The target was a NADAR domain-containing protein from a marine sediment metagenome: MNTIDSFRGTYAFFSNFYPAKVTYNGYTYQTSEHAFQAAKTTNKKDHDYIVNATLKQVKARSREIKSRWRPDWHSVKTVIMAEIVYHKFDQNPSLCARLKATGDAILIEGNWWRDTYWGVYEGKGKNMLGKVLMIVRNNL

The starting design was a 94-residue minibinder: QLISSLRFLYKMYRKAKRQGNKRNLKQFAELFKEVFKNNKDLSKIFNSSKSSSSSKSFFDFDDDDDDDDIDFDVLEELDKKLKKFYLKIIKEEK

Predicted structure:
Amino acid sequence: MNTIDSFRGTYAFFSNFYPAKVTYNGYTYQTSEHAFQAAKTTNKKDHDYIVNATLKQVKARSREIKSRWRPDWHSVKTVIMAEIVYHKFDQNPSLCARLKATGDAILIEGNWWRDTYWGVYEGKGKNMLGKVLMIVRNNL
Amino acid sequence: QLISSLRFLYKMYRKAKRQGNKRNLKQFAELFKEVFKNNKDLSKIFNSSKSSSSSKSFFDFDDDDDDDDIDFDVLEELDKKLKKFYLKIIKEEK
């Protein structure tokens, strides 16, 4: 098992959309995606709007309020993702064990939606989510 | 807020450094590169000890194959700069 490049099926738990509760900054989110999108917000009304979204709605709701995202979002997003992902696996022991069972496998978020920051699309991308997962795997 | 997140990240980096985990250290270098790219104030603090263009190449990893190709001198210099950076940001908060 040298490279895992799809976060589907057996490896769906690597996806931020996987149903795993995560407590971050005193609030328990239904998924790490909800936690990540909520971290963009600066007030309770916007926070409630995001956290009450379904998985299908959460990204669209975040885009609707983009003008009100915290102004430093792009400077902190990668560190915040690392924190959220750590807490996801630290707080969910069965997922922690499954992550550790991947040993030293290379983790790549291959995707079809053209995300080249967090993942890899058509052989291109920074794979920052994969890098975060590999860092977290070693720190649990 | 930002400082607490950086403290969290630096703690994880220190564990990887103690373990000698070269693959993780490369991944941390990429993470720090993105943090500094997106925050000019932090980038200035990180670069304050060296102004030459050669120090900017610390984050330019041409090798995608294996962590064991990483030069120990480059990793040691990066560690020194990250340590100075971290000490500066916690002193400025207090």
């Amino acid at each position: 098992m040298n490279t895992i490049d799809s976060f589907r099926g057996t490896y769906a738990f690597f996806s931020n959309f996987y149903p795993a509760k995560v407590t971050y900054n005193g609030y328990t989110y239904q998924t790490s995606e909800h936690a990540f999108q909520a971290a963009k917000t600066t007030n309770k009304k916007d926070h409630d709007y995001i956290v009450n979204a379904t998985l299908k709605q959460v990204k669209a709701r975040s885009r609707e309020i983009k003008s009100r995202w915290r102004p430093d979002w792009h400077s902190v997003k990668t560190v915040i993702m690392a924190e959220i992902v750590y807490h996801k696996f630290d707080q969910n022991p069965s997922l922690c064990a499954r992550l550790k069972a991947t040993g030293d496998a290379i983790l790549i978020e291959g995707n079809w939606w053209r995300d080249t920051y967090w993942g890899v699309y058509e052989g291109k991308g920074k794979n920052m989510l994969g890098k975060v997962l590999m860092i977290v795997r070693n720190n649990l | 807020q930002l400082i607490s997140s950086l403290r969290f990240l630096y703690k994880m980096y220190r564990k990887a450094k103690r373990q000698g985990n070269k693959r993780n250290l490369k991944q941390f270098a990429e993470l720090f590169k993105e943090v500094f790219k997106n925050n000019k104030d932090l980038s200035k603090i990180f670069n304050s000890s060296k102004s030459s263009s050669s120090s900017k190449s610390f984050f330019d990893f041409d090798d995608d194959d294996d962590d064991d190709d990483i030069d120990f001198d480059v990793l040691e210099e990066l560690d020194k700069k990250l340590k100075k950076f971290y000490l500066k940001i916690i002193k400025e908060e207090k």

The site was largely helical, with a nonpolar patch formed by target V76, V79, M128 and I135 and polar groups supplied by E83, Y86, K126, K131, N138 and N139. Binder helix 1 ran from target V76 past E83 and Y86 to N139 and N138. Binder helix 2 returned across target I135 and M128 toward S75.

All the effects described here, like the structures behind them, were computed rather than measured. Each trial made substitutions in the template, meaning the best design up to that point.

## Trial 1: F28H and L31V

When F28H and L31V were made in the starting binder, predicted binding went up. Both positions lay in helix 2. Histidine kept the contact that phenylalanine had made with target I135, while the shorter valine kept target M128 and I135 but gave up T78. Binder V35 now reached target T78 and V79, suggesting that the helix had settled differently. This trial alone could not divide the credit, and both substitutions entered the template.

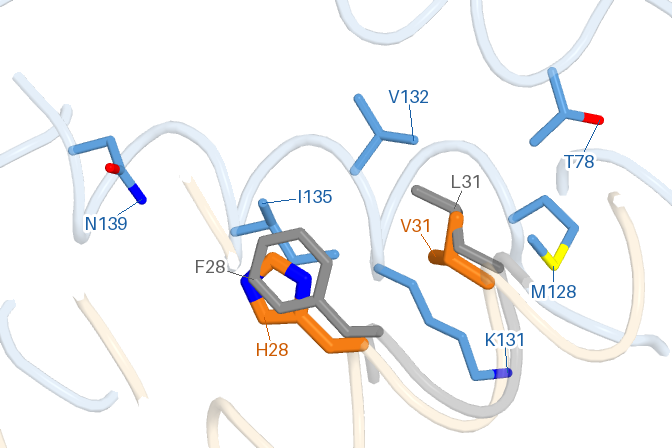
L31V and F28H are shown with target T78, M128, I135 and N139, with old side chains in gray, new ones in orange and target residues in blue. Dashes in these pictures mark polar contacts in a single prediction; the description keeps to bonds found in a majority of the models.

## Trial 2: N21M and N39K

The computed verdict on N21M with N39K was strongly detrimental. In the template, these two loop asparagines had touched opposite ends of the site, N21 hydrogen bonding to target N138 and N39 resting against target S75. The variant could not be placed reliably on the target, so neither substitution could be singled out. The template was kept.

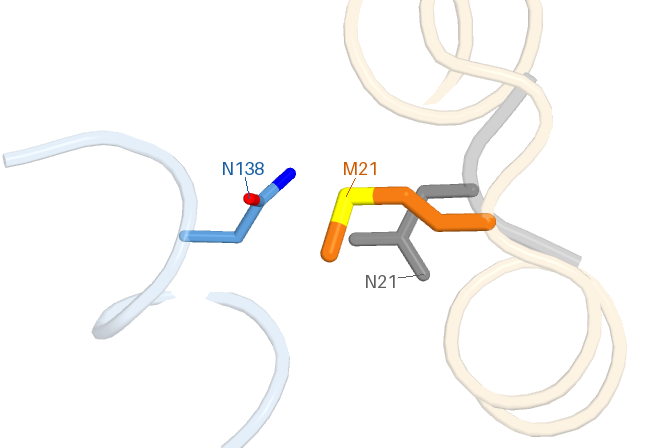
N21M is shown with target N138.

## Trial 3: H28R

Carrying H28R, the binder formed a predicted interaction far weaker than the template's. Histidine had lain against target I135, whereas the arginine variant had no dependable bound structure. A long, charged side chain was plausibly a poor partner for that nonpolar residue, and H28 stayed.

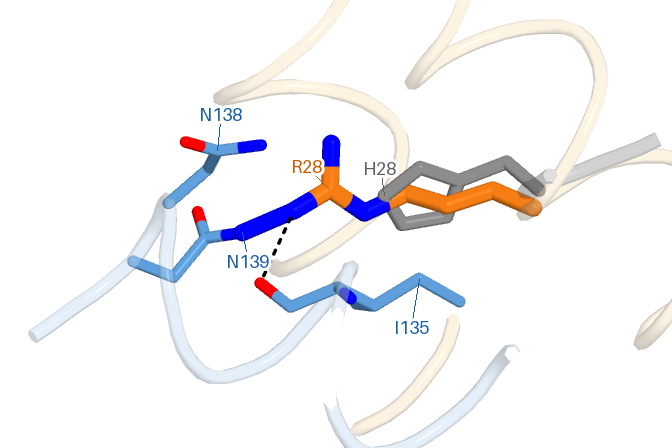
H28R is shown with target I135, N138 and N139.

## Trial 4: H28F

With the reversion H28F, predicted binding went down. Either ring touched target I135, but with phenylalanine, binder V31 lost target I135, binder V35 lost target T78, and binder N38 traded its backbone hydrogen bond to target S75 for simple packing. This isolated a benefit of histidine when V31 was present, perhaps because its compact, polar ring let the rest of helix 2 sit better. The template kept H28.

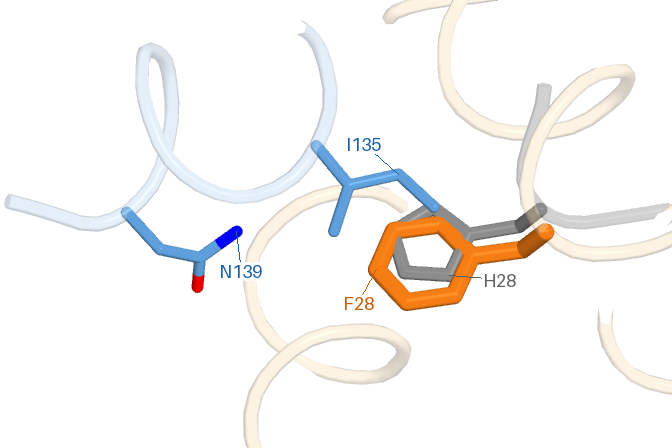
H28F is shown with target I135 and N139.

## Trial 5: L2M and H28M

The pair L2M and H28M was predicted to be highly detrimental. In helix 1, M2 packed against target V76, which leucine had only grazed, and in helix 2, M28 still met target I135. Helix 1 gained further contacts, while binder V35 lost target T78. These changes did not explain so large a drop, and neither substitution was retained.

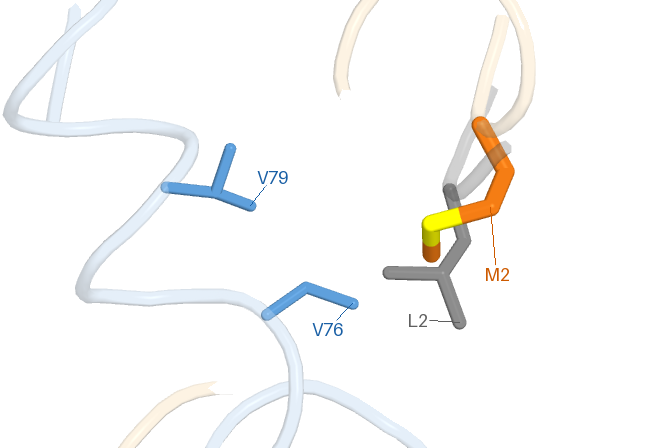
L2M is shown with target V76 and V79.

## Trial 6: H28K

With H28K, the binder was expected to hold the target far more weakly than the template did. No trustworthy bound arrangement emerged to show what replaced histidine's contact with target I135. As with arginine, the likely difficulty was the cost of stripping water from a charge beside a nonpolar surface. The substitution was dropped.

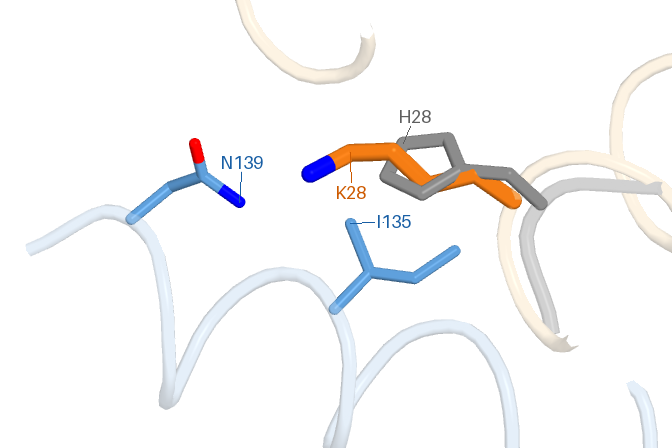
H28K is shown with target I135 and N139.

## Trial 7: E30V and F58E

Making E30V and F58E lowered predicted binding. Valine in helix 2 still touched target K131 but could not complement its positive charge as glutamate could. Binder position 58, in a loop, had no lasting contact with the target before or after, and binder N38 lost its backbone hydrogen bond to target S75. The missing charge at position 30 was a plausible cause, although an indirect effect of F58E remained possible. The template was unchanged.

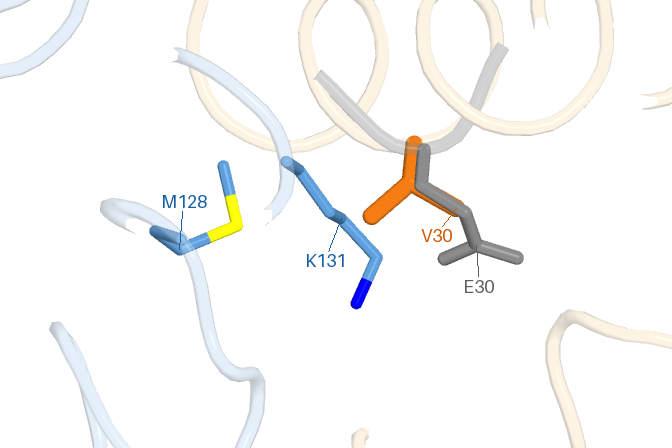
E30V is shown with target M128 and K131.

## Trial 8: M12H

For M12H, the predicted verdict was severely detrimental. Methionine had extended from helix 1 to target I135 and N139. Histidine touched target Y86 and hydrogen bonded to N139, but no longer reached I135. The new polar bond apparently could not make up for flexible, nonpolar packing at the center of the site, so M12 remained.

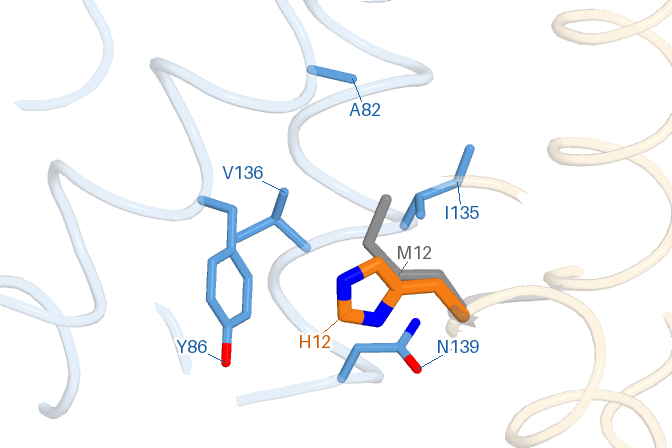
M12H is shown with target Y86, I135, V136 and N139.

## Trial 9: F8L

Carrying F8L, the binder formed a stronger modelled interaction than the template. Leucine in helix 1 lay against target E83 and Y86, just as phenylalanine had. Elsewhere, binder M12 gained a backbone hydrogen bond to target N139, and binder E34 lost touch with target Y117. The local contacts did not explain the gain, which may have come from a small shift of the helix. L8 joined H28 and V31 in the template.

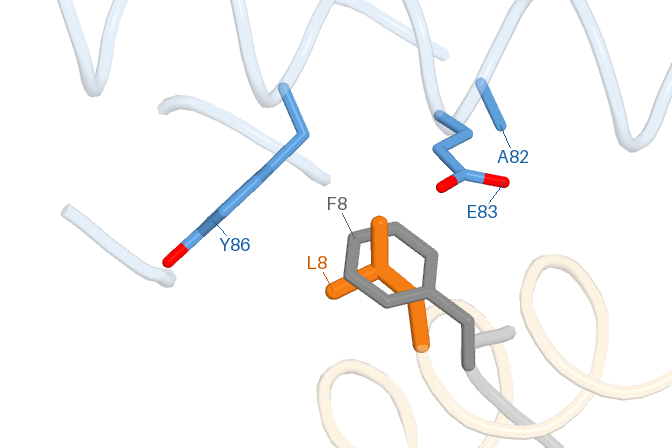
F8L is shown with target A82, E83 and Y86.

## Trial 10: L8Y

When L8Y was made, predicted binding stayed about level. Tyrosine kept leucine's contacts with target E83 and Y86 and added H87. Binder K11 gained a hydrogen bond to target Y86, while binder M12 lost its backbone bond to target N139. Since a large ring was tolerated here, size alone was unlikely to explain leucine's advantage over phenylalanine. The template kept L8.

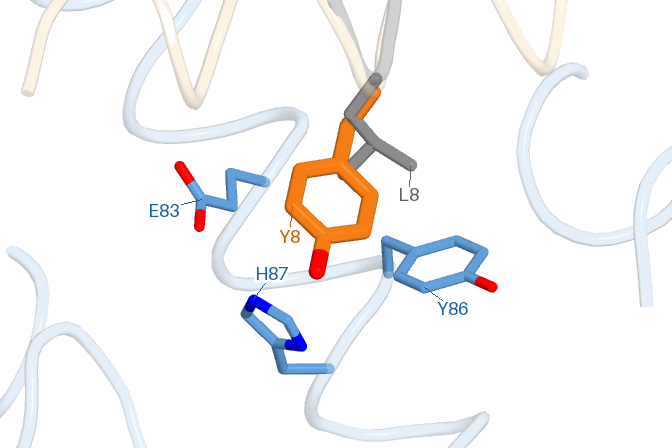
L8Y is shown with target E83, Y86 and H87.

## Trial 11: H28Y and V35Y

The variant with H28Y and V35Y was computed to be strongly detrimental. Y28 kept the contact with target I135 and added a hydrogen bond to N139, while Y35 kept target V79 but exchanged T78 for V76. On helix 1, M12 and K15 lost contacts around target V136 and N139. Two bulkier side chains on helix 2 may have displaced the neighboring helix, though their effects were not separated. Both were discarded.

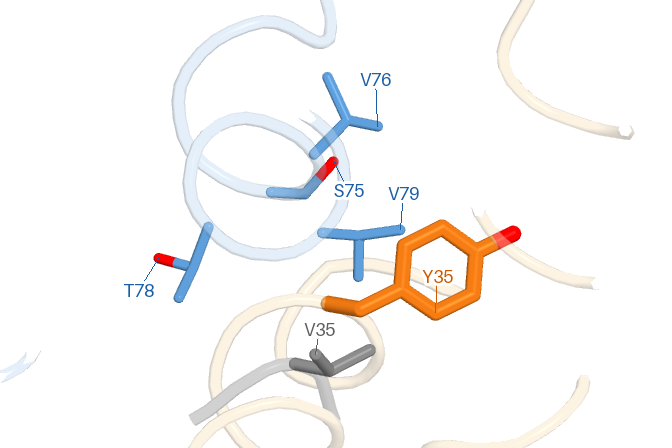
V35Y is shown with target S75, V76, T78 and V79.

## Trial 12: L8W and N21S

Bearing L8W and N21S, the binder had a weaker predicted interaction than the template. Tryptophan added target A82 to leucine's partners, and serine lost the loop's faint contact with target N138. Binder S5 stopped packing against target E83, and binder M12 and K15 each lost a contact with target N139. The broad indole may have disturbed helix 1, but N21S could also have contributed. Neither was carried forward.

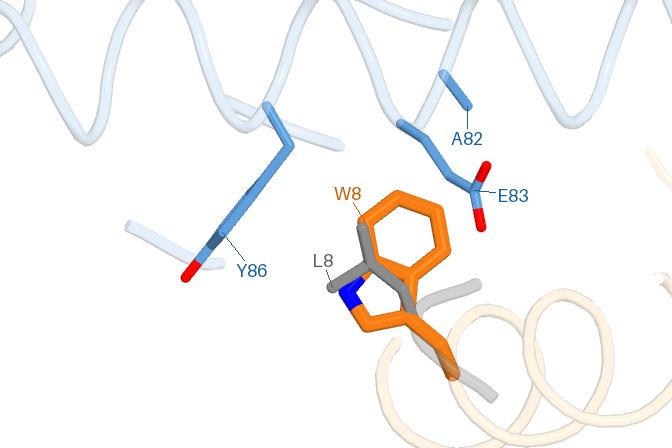
L8W is shown with target A82, E83 and Y86.

## Trial 13: S5R and H28Q

Introducing S5R and H28Q sent predicted binding sharply down. Serine in helix 1 had touched target V79 and hydrogen bonded to E83. Arginine formed a salt bridge with target E83 and reached Y24 and I80, but also approached the like charge of target R70. Binder Q28 still touched target I135. Charge repulsion, loss of the histidine ring or both might have outweighed the added contacts, and the template stood.

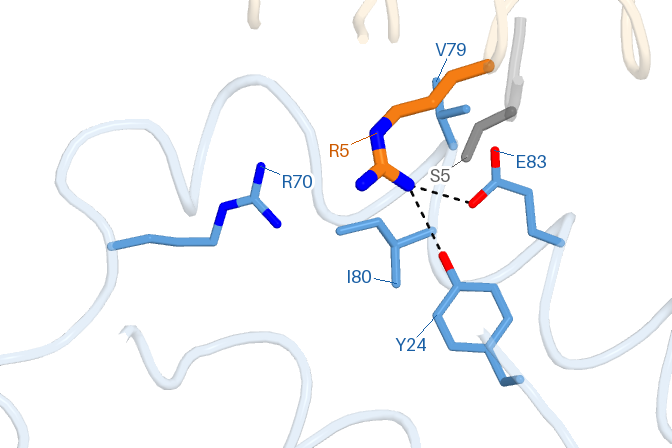
S5R is shown with target Y24, R70, V79, I80 and E83.

## Trial 14: L8K and N21H

The modelled verdict on L8K with N21H was detrimental. Lysine made a salt bridge with target E83 but abandoned leucine's packing against Y86. H21, like the asparagine before it, only brushed the target, and binder M12 lost target V136 and its backbone bond to N139. Covering target Y86 from position 8 may have mattered more than pairing charges, although L8K was not tested alone. Both substitutions were set aside.

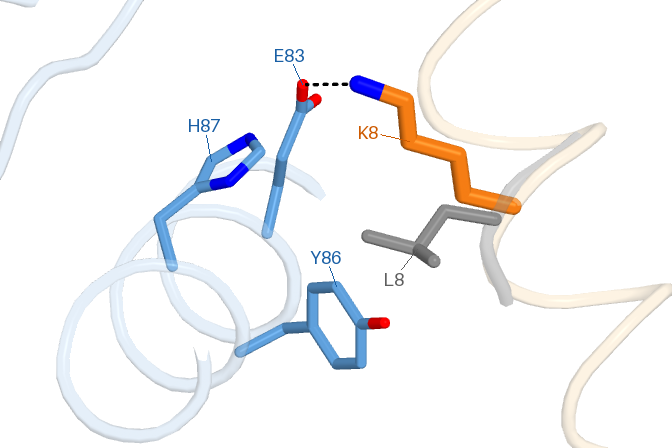
L8K is shown with target E83, Y86 and H87.

## Trial 15: Q1I and N39Q

Carrying Q1I and N39Q, the binder formed a far weaker computed interaction than the template. Its first residue remained only marginally in contact near target N25 and R70. Q39 lost the hold that asparagine had on target S75, and neighboring binder N38 lost a hydrogen bond to target Y117. Together with trial 2, this suggested that binder N39 helped seat the end of helix 2, though each trial included a second substitution. The template was kept.

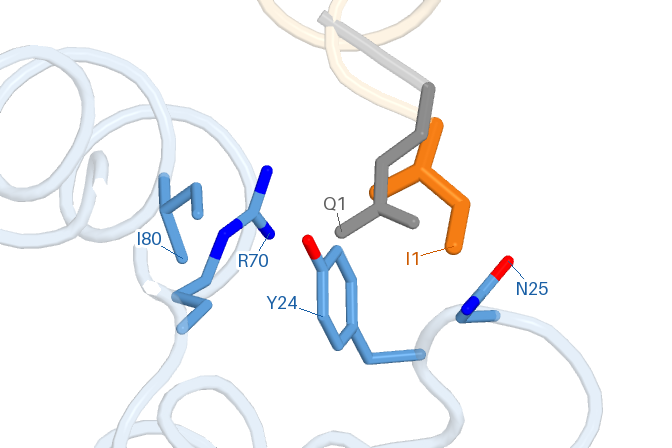
Q1I is shown with target Y24, N25, R70 and I80.

## Trial 16: L2N and N24V

When L2N and N24V were made, predicted binding rose. N2 touched target V76 as leucine had. In helix 2, V24 gave up asparagine's hydrogen bond to the backbone of target M134, kept the contact with N138 and added one with I135. Binder M12 also gained target Y86. Wider nonpolar coverage of target I135 was a reasonable explanation, but neither substitution was isolated. Both entered the template.

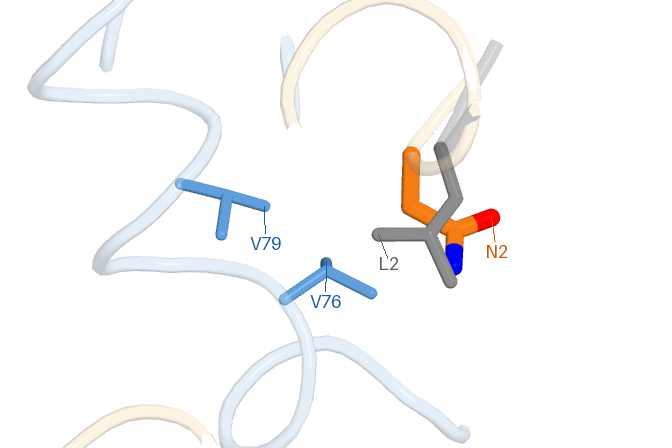
L2N is shown with target V76 and V79.

## Trial 17: L8M and E30Q

The combination of L8M and E30Q was predicted to be essentially inconsequential. Methionine preserved leucine's packing against target E83 and Y86, and glutamine stayed against target K131 without the salt bridge. Either that bridge contributed little or the two substitutions offset each other. The template did not change.

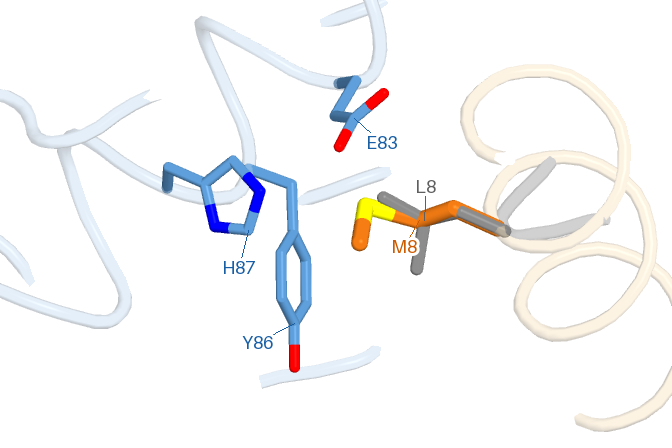
L8M is shown with target E83, Y86 and H87.

## The final design

The best design carried L2N, F8L, N24V, F28H and L31V. Its interface was modelled with confidence, and it was predicted to bind far better than the starting design.

Its sequence was: QNISSLRLLYKMYRKAKRQGNKRVLKQHAEVFKEVFKNNKDLSKIFNSSKSSSSSKSFFDFDDDDDDDDIDFDVLEELDKKLKKFYLKIIKEEK

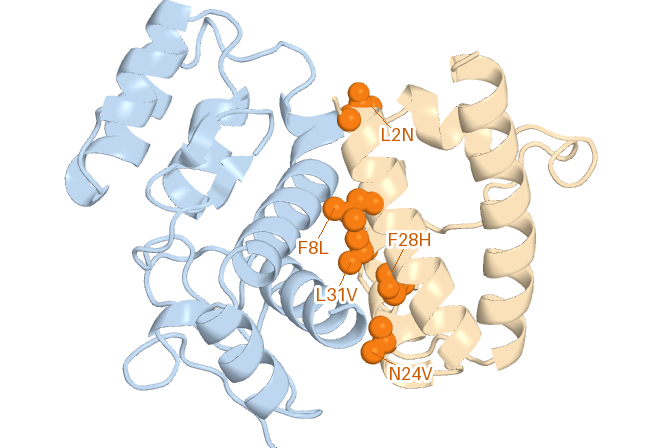
The whole final complex is shown with the target in pale blue, the binder in pale orange and the side chains that differ from the start as orange spheres.

## What the target wanted

The predictions favored a binder that surrounded target I135 with uncharged side chains of moderate size: M12 from helix 1, and V24, Q27, H28 and V31 from helix 2. Single substitutions supported methionine at position 12 and histidine at position 28, whereas the two valines were supported only as members of pairs. Binder position 8 did best with leucine or tyrosine against target E83 and Y86, and methionine was tolerated alongside E30Q.

Around this center, the favored design kept small side chains at binder S5 and V35, both against target V79. Polar residues held the edges, with binder K15, Q19 and N21 at target N138 and N139, and binder N38 and N39 at target S75. Binder E30 and E34 paired with target K131 and K126, although a charge at position 30 was not clearly required.

The predictions argued most directly against arginine or lysine at binder position 28 and histidine at position 12, and less strongly against phenylalanine at 8 or 28. Paired substitutions also cautioned against other replacements of H28, bulky residues at 5 or 35, tryptophan or lysine at 8, and changes to binder N21 or N39. Above all, they favored preserving the fit of both helices around target I135 over adding a hydrogen bond or salt bridge.